The starting design is a 122-residue nanobody that sits against the β-strands and neighboring loops of a cupin domain-containing protein from Trebonia sp.

Target: MSGRAVLCDGEGIQSGLSRFTEVTGPVQWTLPGRETFLVLEGAARIEIDDGQVLELTAGDIASLPAGARTTWYLTTPFKEFWVIASAA

Starting design: QVQLQESGGGSVQAGGSLTLSCAASGYLDENYFMGWFRQAPGKENEGVAAINSAGNLITYADSVKGRFTISRDNAKDTVYLRMNSLKPEDTAIYYCASGRGPFSLDGRWDYWGQGTQVTVSS

Backbone model:
Amino acid sequence: MSGRAVLCDGEGIQSGLSRFTEVTGPVQWTLPGRETFLVLEGAARIEIDDGQVLELTAGDIASLPAGARTTWYLTTPFKEFWVIASAA
Amino acid sequence: QVQLQESGGGSVQAGGSLTLSCAASGYLDENYFMGWFRQAPGKENEGVAAINSAGNLITYADSVKGRFTISRDNAKDTVYLRMNSLKPEDTAIYYCASGRGPFSLDGRWDYWGQGTQVTVSS
């Protein structure tokens, strides 16, 4: 079943599952809030604009700060559970 | 404001093909994604496919993988769903939608089109 993320109301927190089946080249993602996520399937190499590089596979958890500009190199199929905390 | 306008629905025999289009008007930032949902009579709304703003990250529902192709034309802010090898089970109202946030059919979908009917007869 595909559907909508369950959102926490009133607290500035959203969460959901993302599943991606195809990717061509790197994916740009600018974080709207702090994102904490668990990789469930596949892998990601994430280059962050502060110079850090993360190499993640299934079972890994990472947290990226609000406003970071990131570049993701995904191994598909890719699945993650994520939580984004919005800045006020 | 963002407005979404679907076109391309119609009737086709099983095994046939159709291409749906969705034109977006208004501004969507670099973090938006667009996608297609469908609702068959008596069933819940289901996500079909999504594509990010760059056009290079795609997800498909398992039921359409290998048969449907989502693509986009960034010059026109238009997203397409090419549907091949159509089955009667694909009969539904198809909705274009736009959302923000991480890469998700399960994400937050803020804007919705009015829907276009696709009917696949045996």
């Amino acid at each position: 079943m595909s559907g909508r993320a369950v959102l926490c109301d009133g607290e500035g927190i959203q969460s959901g599952l993302s599943r991606f089946t195809e990717v061509t080249g790197p994916v740009q993602w600018t974080l709207p809030g702090r994102e904490t996520f668990l990789v469930l399937e596949g892998a990601a190499r994430i280059e962050i604009d502060d110079g850090q590089v993360l190499e993640l596979t299934a079972g890994d958890i990472a947290s990226l700060p609000a406003g970071a500009r990131t570049t993701w190199y995904l191994t598909t199929p890719f699945k993650e559970f994520w939580v984004i905390a919005s800045a006020a | 404001q963002v407005q979404l306008q679907e076109s391309g629905g119609g009737s086709v025999q099983a095994g046939g093909s159709l291409t749906l289009s969705c034109a977006a008007s208004g501004y969507l930032d670099e973090n938006y994604f667009m996608g297609w949902f469908r609702q068959a009579p008596g069933k819940e709304n289901e996500g079909v496919a999504a594509i990010n703003s760059a056009g290079n990250l795609i997800t498909y529902a398992d039921s359409v993988k290998g048969r449907f192709t989502i693509s986009r034309d960034n010059a026109k802010d238009t997203v397409y769903l090419r549907m091949n090898s159509l089955k009667p089970e694909d009969t539904a109202i198809y909705y274009c939608a736009s959302g923000r946030g991480p890469f998700s059919l399960d994400g937050r979908w803020d804007y919705w089109g009015q829907g276009t009917q696709v009917t696949v007869s045996s």

Numbering is sequential along each chain, not an antibody scheme. Binder residues 56–60, in CDR2 and the adjoining framework, follow target R19–P26, pairing backbone to backbone with T21, E22 and T24. CDR1 meets target W29 and T30, while CDR3 reaches W82, I84, L17, S18 and the target's N-terminal stretch. All structures and outcomes here are computed predictions, not laboratory measurements. Each candidate changes the binder and is compared with the incumbent, the best design so far.

Candidate 1 combines N56A in CDR2 with G107V in CDR3 and is predicted to impair binding. The N56 side chain hydrogen-bonds to the backbone of target T24 and P26 and rests against T24, whereas G107 only grazes target A5. Alanine cannot form those side-chain bonds, but the candidate has no reliable pose, and the two changes cannot be judged separately.

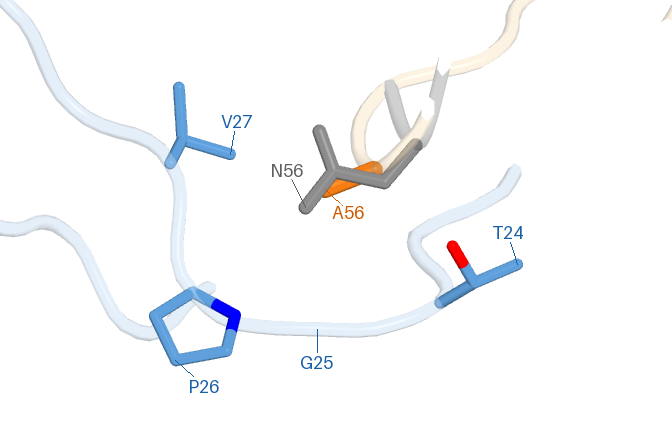
N56A beside target T24–V27, with the old side chain gray, the new one orange and target residues blue. Each close-up shows one of several predicted models, with close polar atoms joined by dashes; the text counts only contacts that most of the models share.

Candidate 2, T59Q in CDR2, is expected to be a much weaker binder. T59 hydrogen-bonds to the backbone of target R19. No dependable pose emerges with glutamine, whose polar group may lie too far out to replace the threonine hydroxyl.

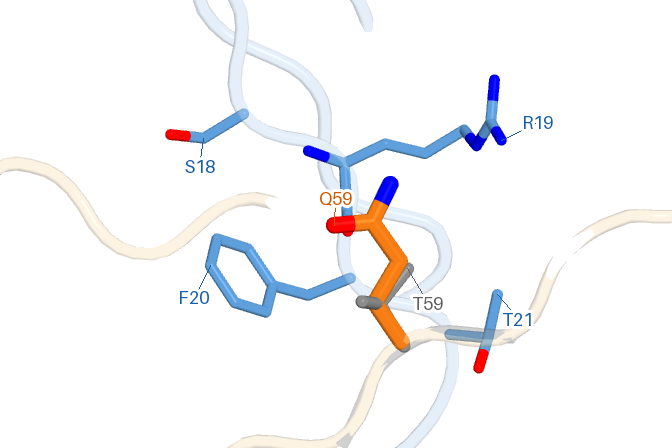
T59Q near target S18–T21, overlaid on the incumbent's pose.

Candidate 3 carries N56S, which is predicted to be very harmful. Serine is polar but shorter than asparagine, and perhaps cannot bridge the backbone of target T24 and P26. Its placement is uncertain.

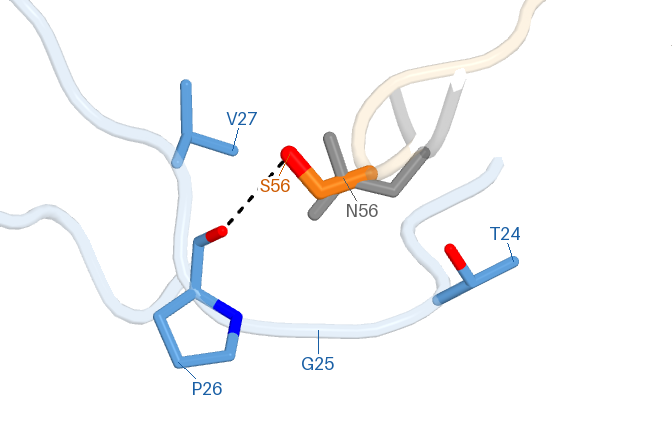
N56S beside target T24–V27.

In candidate 4, N56H is predicted to impair binding severely, and the pose is again unresolved. Histidine can donate a hydrogen bond, but its ring may not suit the spot the amide occupies against the target's T24–P26 loop.

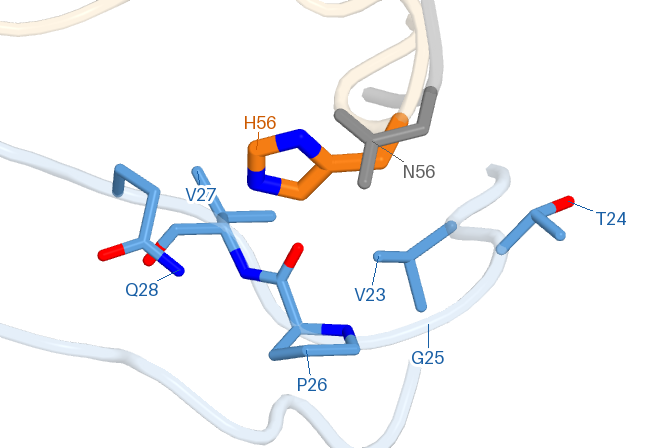
N56H near target V23–Q28, overlaid on the incumbent's pose.

With N56D, candidate 5 is expected to bind far more weakly and has no trustworthy pose. Aspartate keeps asparagine's shape but trades its donor NH2 for a charged oxygen. This suggests that N56 donates hydrogen bonds to backbone carbonyls of the target loop, which a carboxylate would repel.

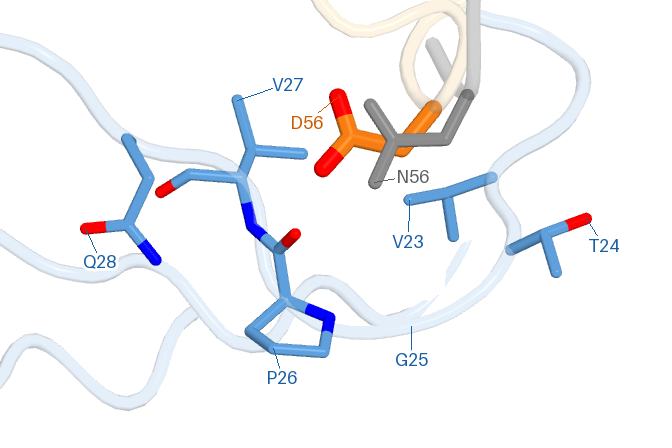
N56D near target V23–Q28, overlaid on the incumbent's pose.

Candidate 6 pairs T59I with P102D in CDR3 and is predicted to be a much weaker binder. Isoleucine lacks the hydroxyl that bonds to target R19, and aspartate puts a charge where proline lies against target W29, W82 and I84. Either could be responsible, and no firm pose is available to distinguish them.

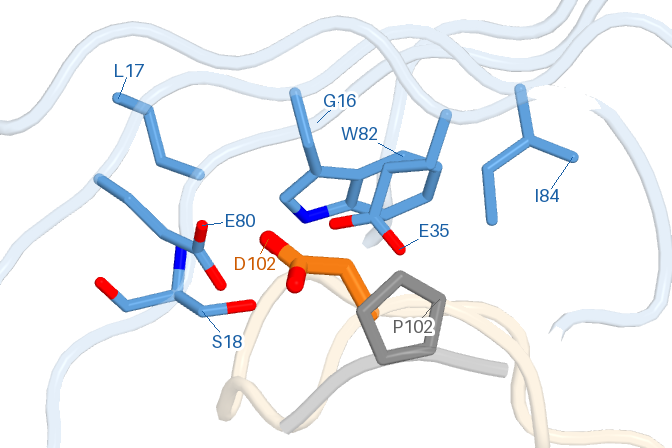
P102D near target L17, S18, W82 and I84, overlaid on the incumbent's pose.

Candidate 7, L57G in CDR2, is predicted to leave binding about the same. Leucine fits against target F20, V23 and V27, while glycine only brushes F20, E22 and V23. Binder N56 also loses its side-chain bond and packing with target T24, and I58 loses a bond to target T21. New contacts may compensate: binder T59 and K65 engage target T21, and F103 pairs with the backbone of target R19. The incumbent stays.

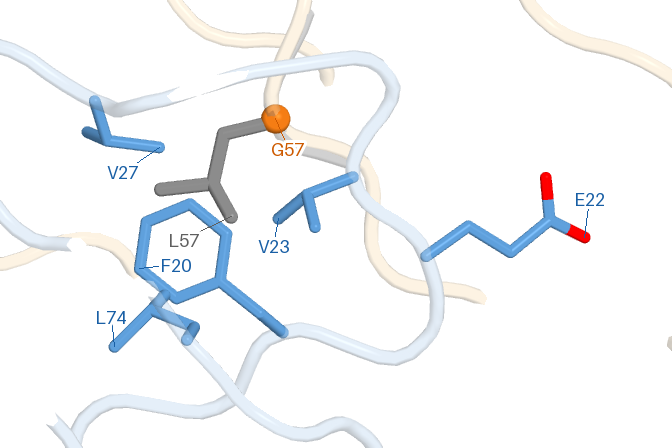
L57G among target F20, E22, V23, V27 and L74.

Candidate 8 combines L57I with G107N, a pair predicted to be strongly harmful. Isoleucine branches closer to the backbone than the leucine facing target F20, V23 and V27, and asparagine adds bulk near target A5. Without a reliable pose, the loss cannot be assigned to either change.

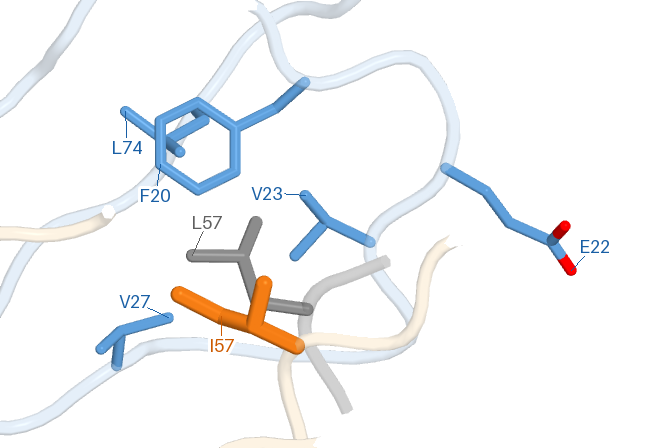
L57I among target F20, E22, V23, V27 and L74.

In candidate 9, D106E in CDR3 is predicted to improve binding. Aspartate hydrogen-bonds to the backbone of target G3 and lies against G3 and R4; the longer glutamate instead rests on target A5. This exchange does not readily explain the gain. The candidate becomes the incumbent.

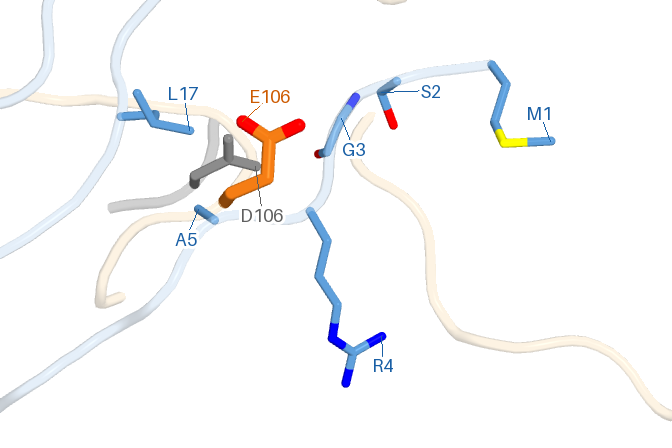
D106E near target M1–A5 and L17.

Candidate 10 adds N56Y and is expected to be a far weaker binder. Its pose cannot be established, but a large aromatic ring is unlikely to reproduce the compact amide's bonds to target T24 and P26.

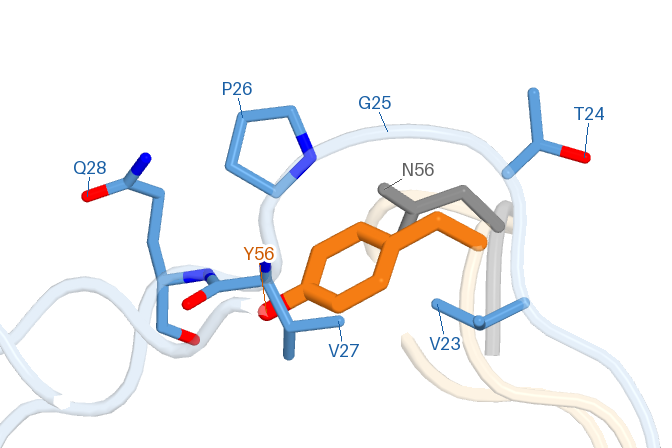
N56Y near target V23–Q28, overlaid on the incumbent's pose.

Candidate 11, N56T, is predicted to impair binding. Threonine keeps the main-chain pairing with target T24 but loses the side-chain bonds to T24 and P26 and the packing on T24. Main-chain pairing alone thus appears insufficient here, although the contacts do not show why threonine costs less than serine.

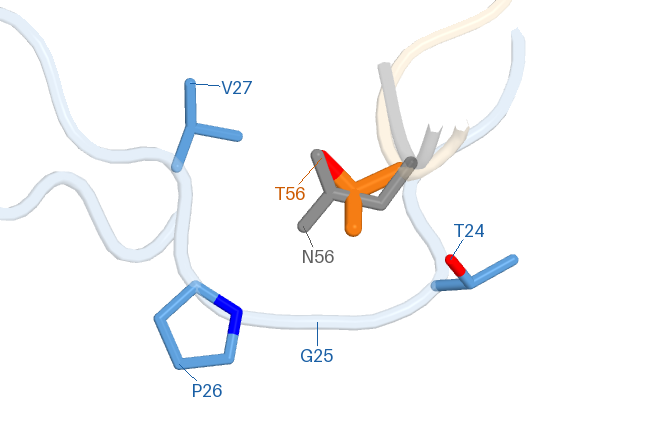
N56T beside target T24–V27.

Candidate 12 introduces G101Y in CDR3, which is predicted to be helpful. Glycine scarcely reaches target W29, whereas tyrosine lies against target Q14, P32 and I84. The ring probably covers partly nonpolar surface that was left open, outweighing the loss of contact between binder E106 and target A5. The new incumbent carries D106E and G101Y.

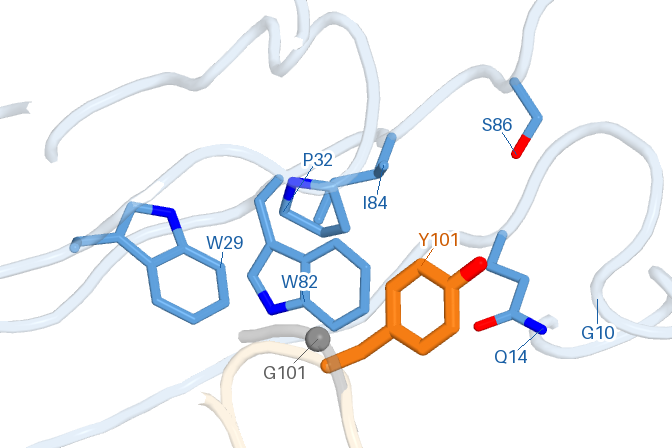
G101Y among target Q14, W29, P32, W82 and I84.

For candidate 13, F33R in CDR1, binding is predicted to be greatly impaired. In the incumbent, F33 packs against target W29, while arginine finds no lasting contact. A flexible, charged side chain is probably a poor substitute for a ring on this aromatic surface.

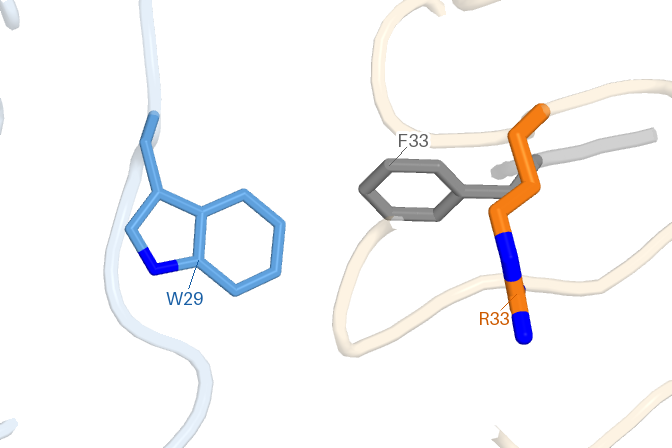
F33R beside target W29.

Candidate 14 combines E30S in CDR1 with I58Y in CDR2 and is expected to be a stronger binder. Binder E30, initially bonded to target T30, has no persistent contact by this stage, and neither does serine. Y58 preserves the main-chain bonds to target T21 and E22 and adds packing against E22. That packing may help, but neither change is tested alone. Both pass into the new incumbent.

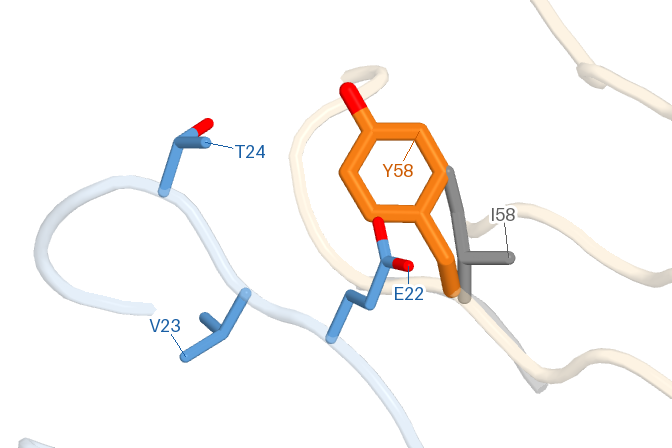
I58Y beside target E22, V23 and T24.

In candidate 15, R108K in CDR3 is predicted to be harmless but of no clear benefit. R108 no longer holds its initial contact with target L7, and lysine forms a salt bridge with target D9. The ion pair may only repay the cost of shedding water. The incumbent is retained.

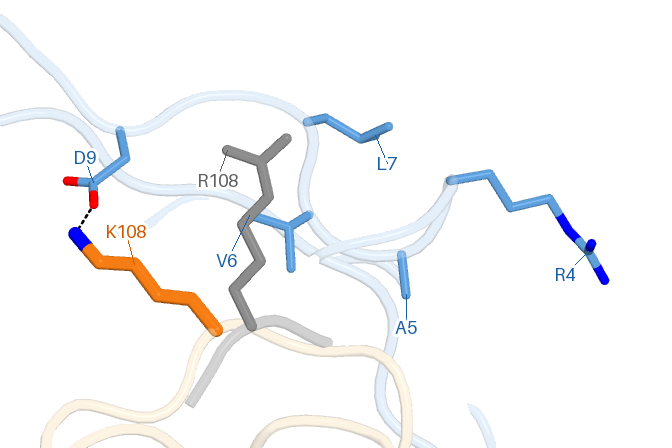
R108K near target R4–L7 and D9.

Candidate 16 makes N56D on the current incumbent and is predicted to impair binding sharply. As before, no credible pose results. The changes gained elsewhere apparently cannot offset losing the amide that bonds to target T24 and P26.

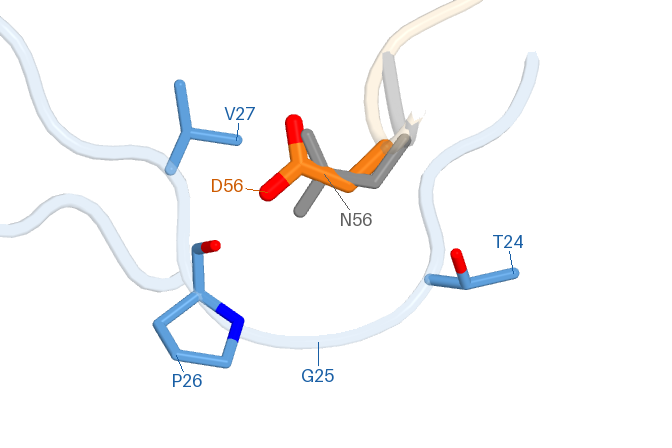
N56D near target T24–V27, overlaid on the incumbent's pose.

The best design overall is candidate 14, carrying E30S, I58Y, G101Y and D106E. It is expected to be a much stronger binder than the starting design, with moderate confidence in the modelled interface.

Final design: QVQLQESGGGSVQAGGSLTLSCAASGYLDSNYFMGWFRQAPGKENEGVAAINSAGNLYTYADSVKGRFTISRDNAKDTVYLRMNSLKPEDTAIYYCASGRYPFSLEGRWDYWGQGTQVTVSS

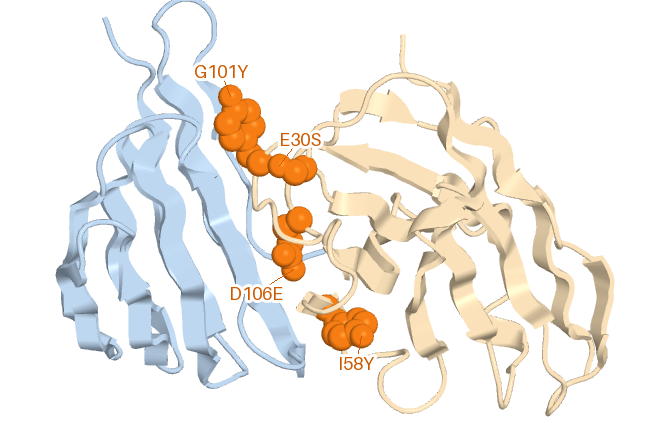
The final complex, with the target pale blue, the binder pale orange and side chains that differ from the start as orange spheres.

Against this target, the predictions favor a CDR2 that pairs with the backbone of target T21, E22 and T24. Binder position 56 needs asparagine to reach the T24–P26 loop, since every replacement tried, whether small, bulky or acidic, is predicted to weaken binding. Threonine is preferred at 59 for its bond to target R19. Binder Y58 and Y60 lie against target E22, and L57 covers target F20, V23 and V27, though glycine is tolerated there.

The predictions also favor rings on the target's hydrophobic face. In the final design, binder Y101, P102 and F103 gather on target W82, Y101 also meets I84, and F33 rests on F20. Nearby, binder N31 lies against target W29, and P102 and S104 bond to target S18 and L17, respectively. Glutamate is preferred to aspartate at 106 for unclear reasons, while arginine and lysine serve about equally at 108. Changes to avoid are any loss of the amide at 56, glutamine at 59 and arginine at 33. Aspartate at 102, isoleucine at 57 or 59, and valine or asparagine at 107 are suspect, but each appears only alongside another change.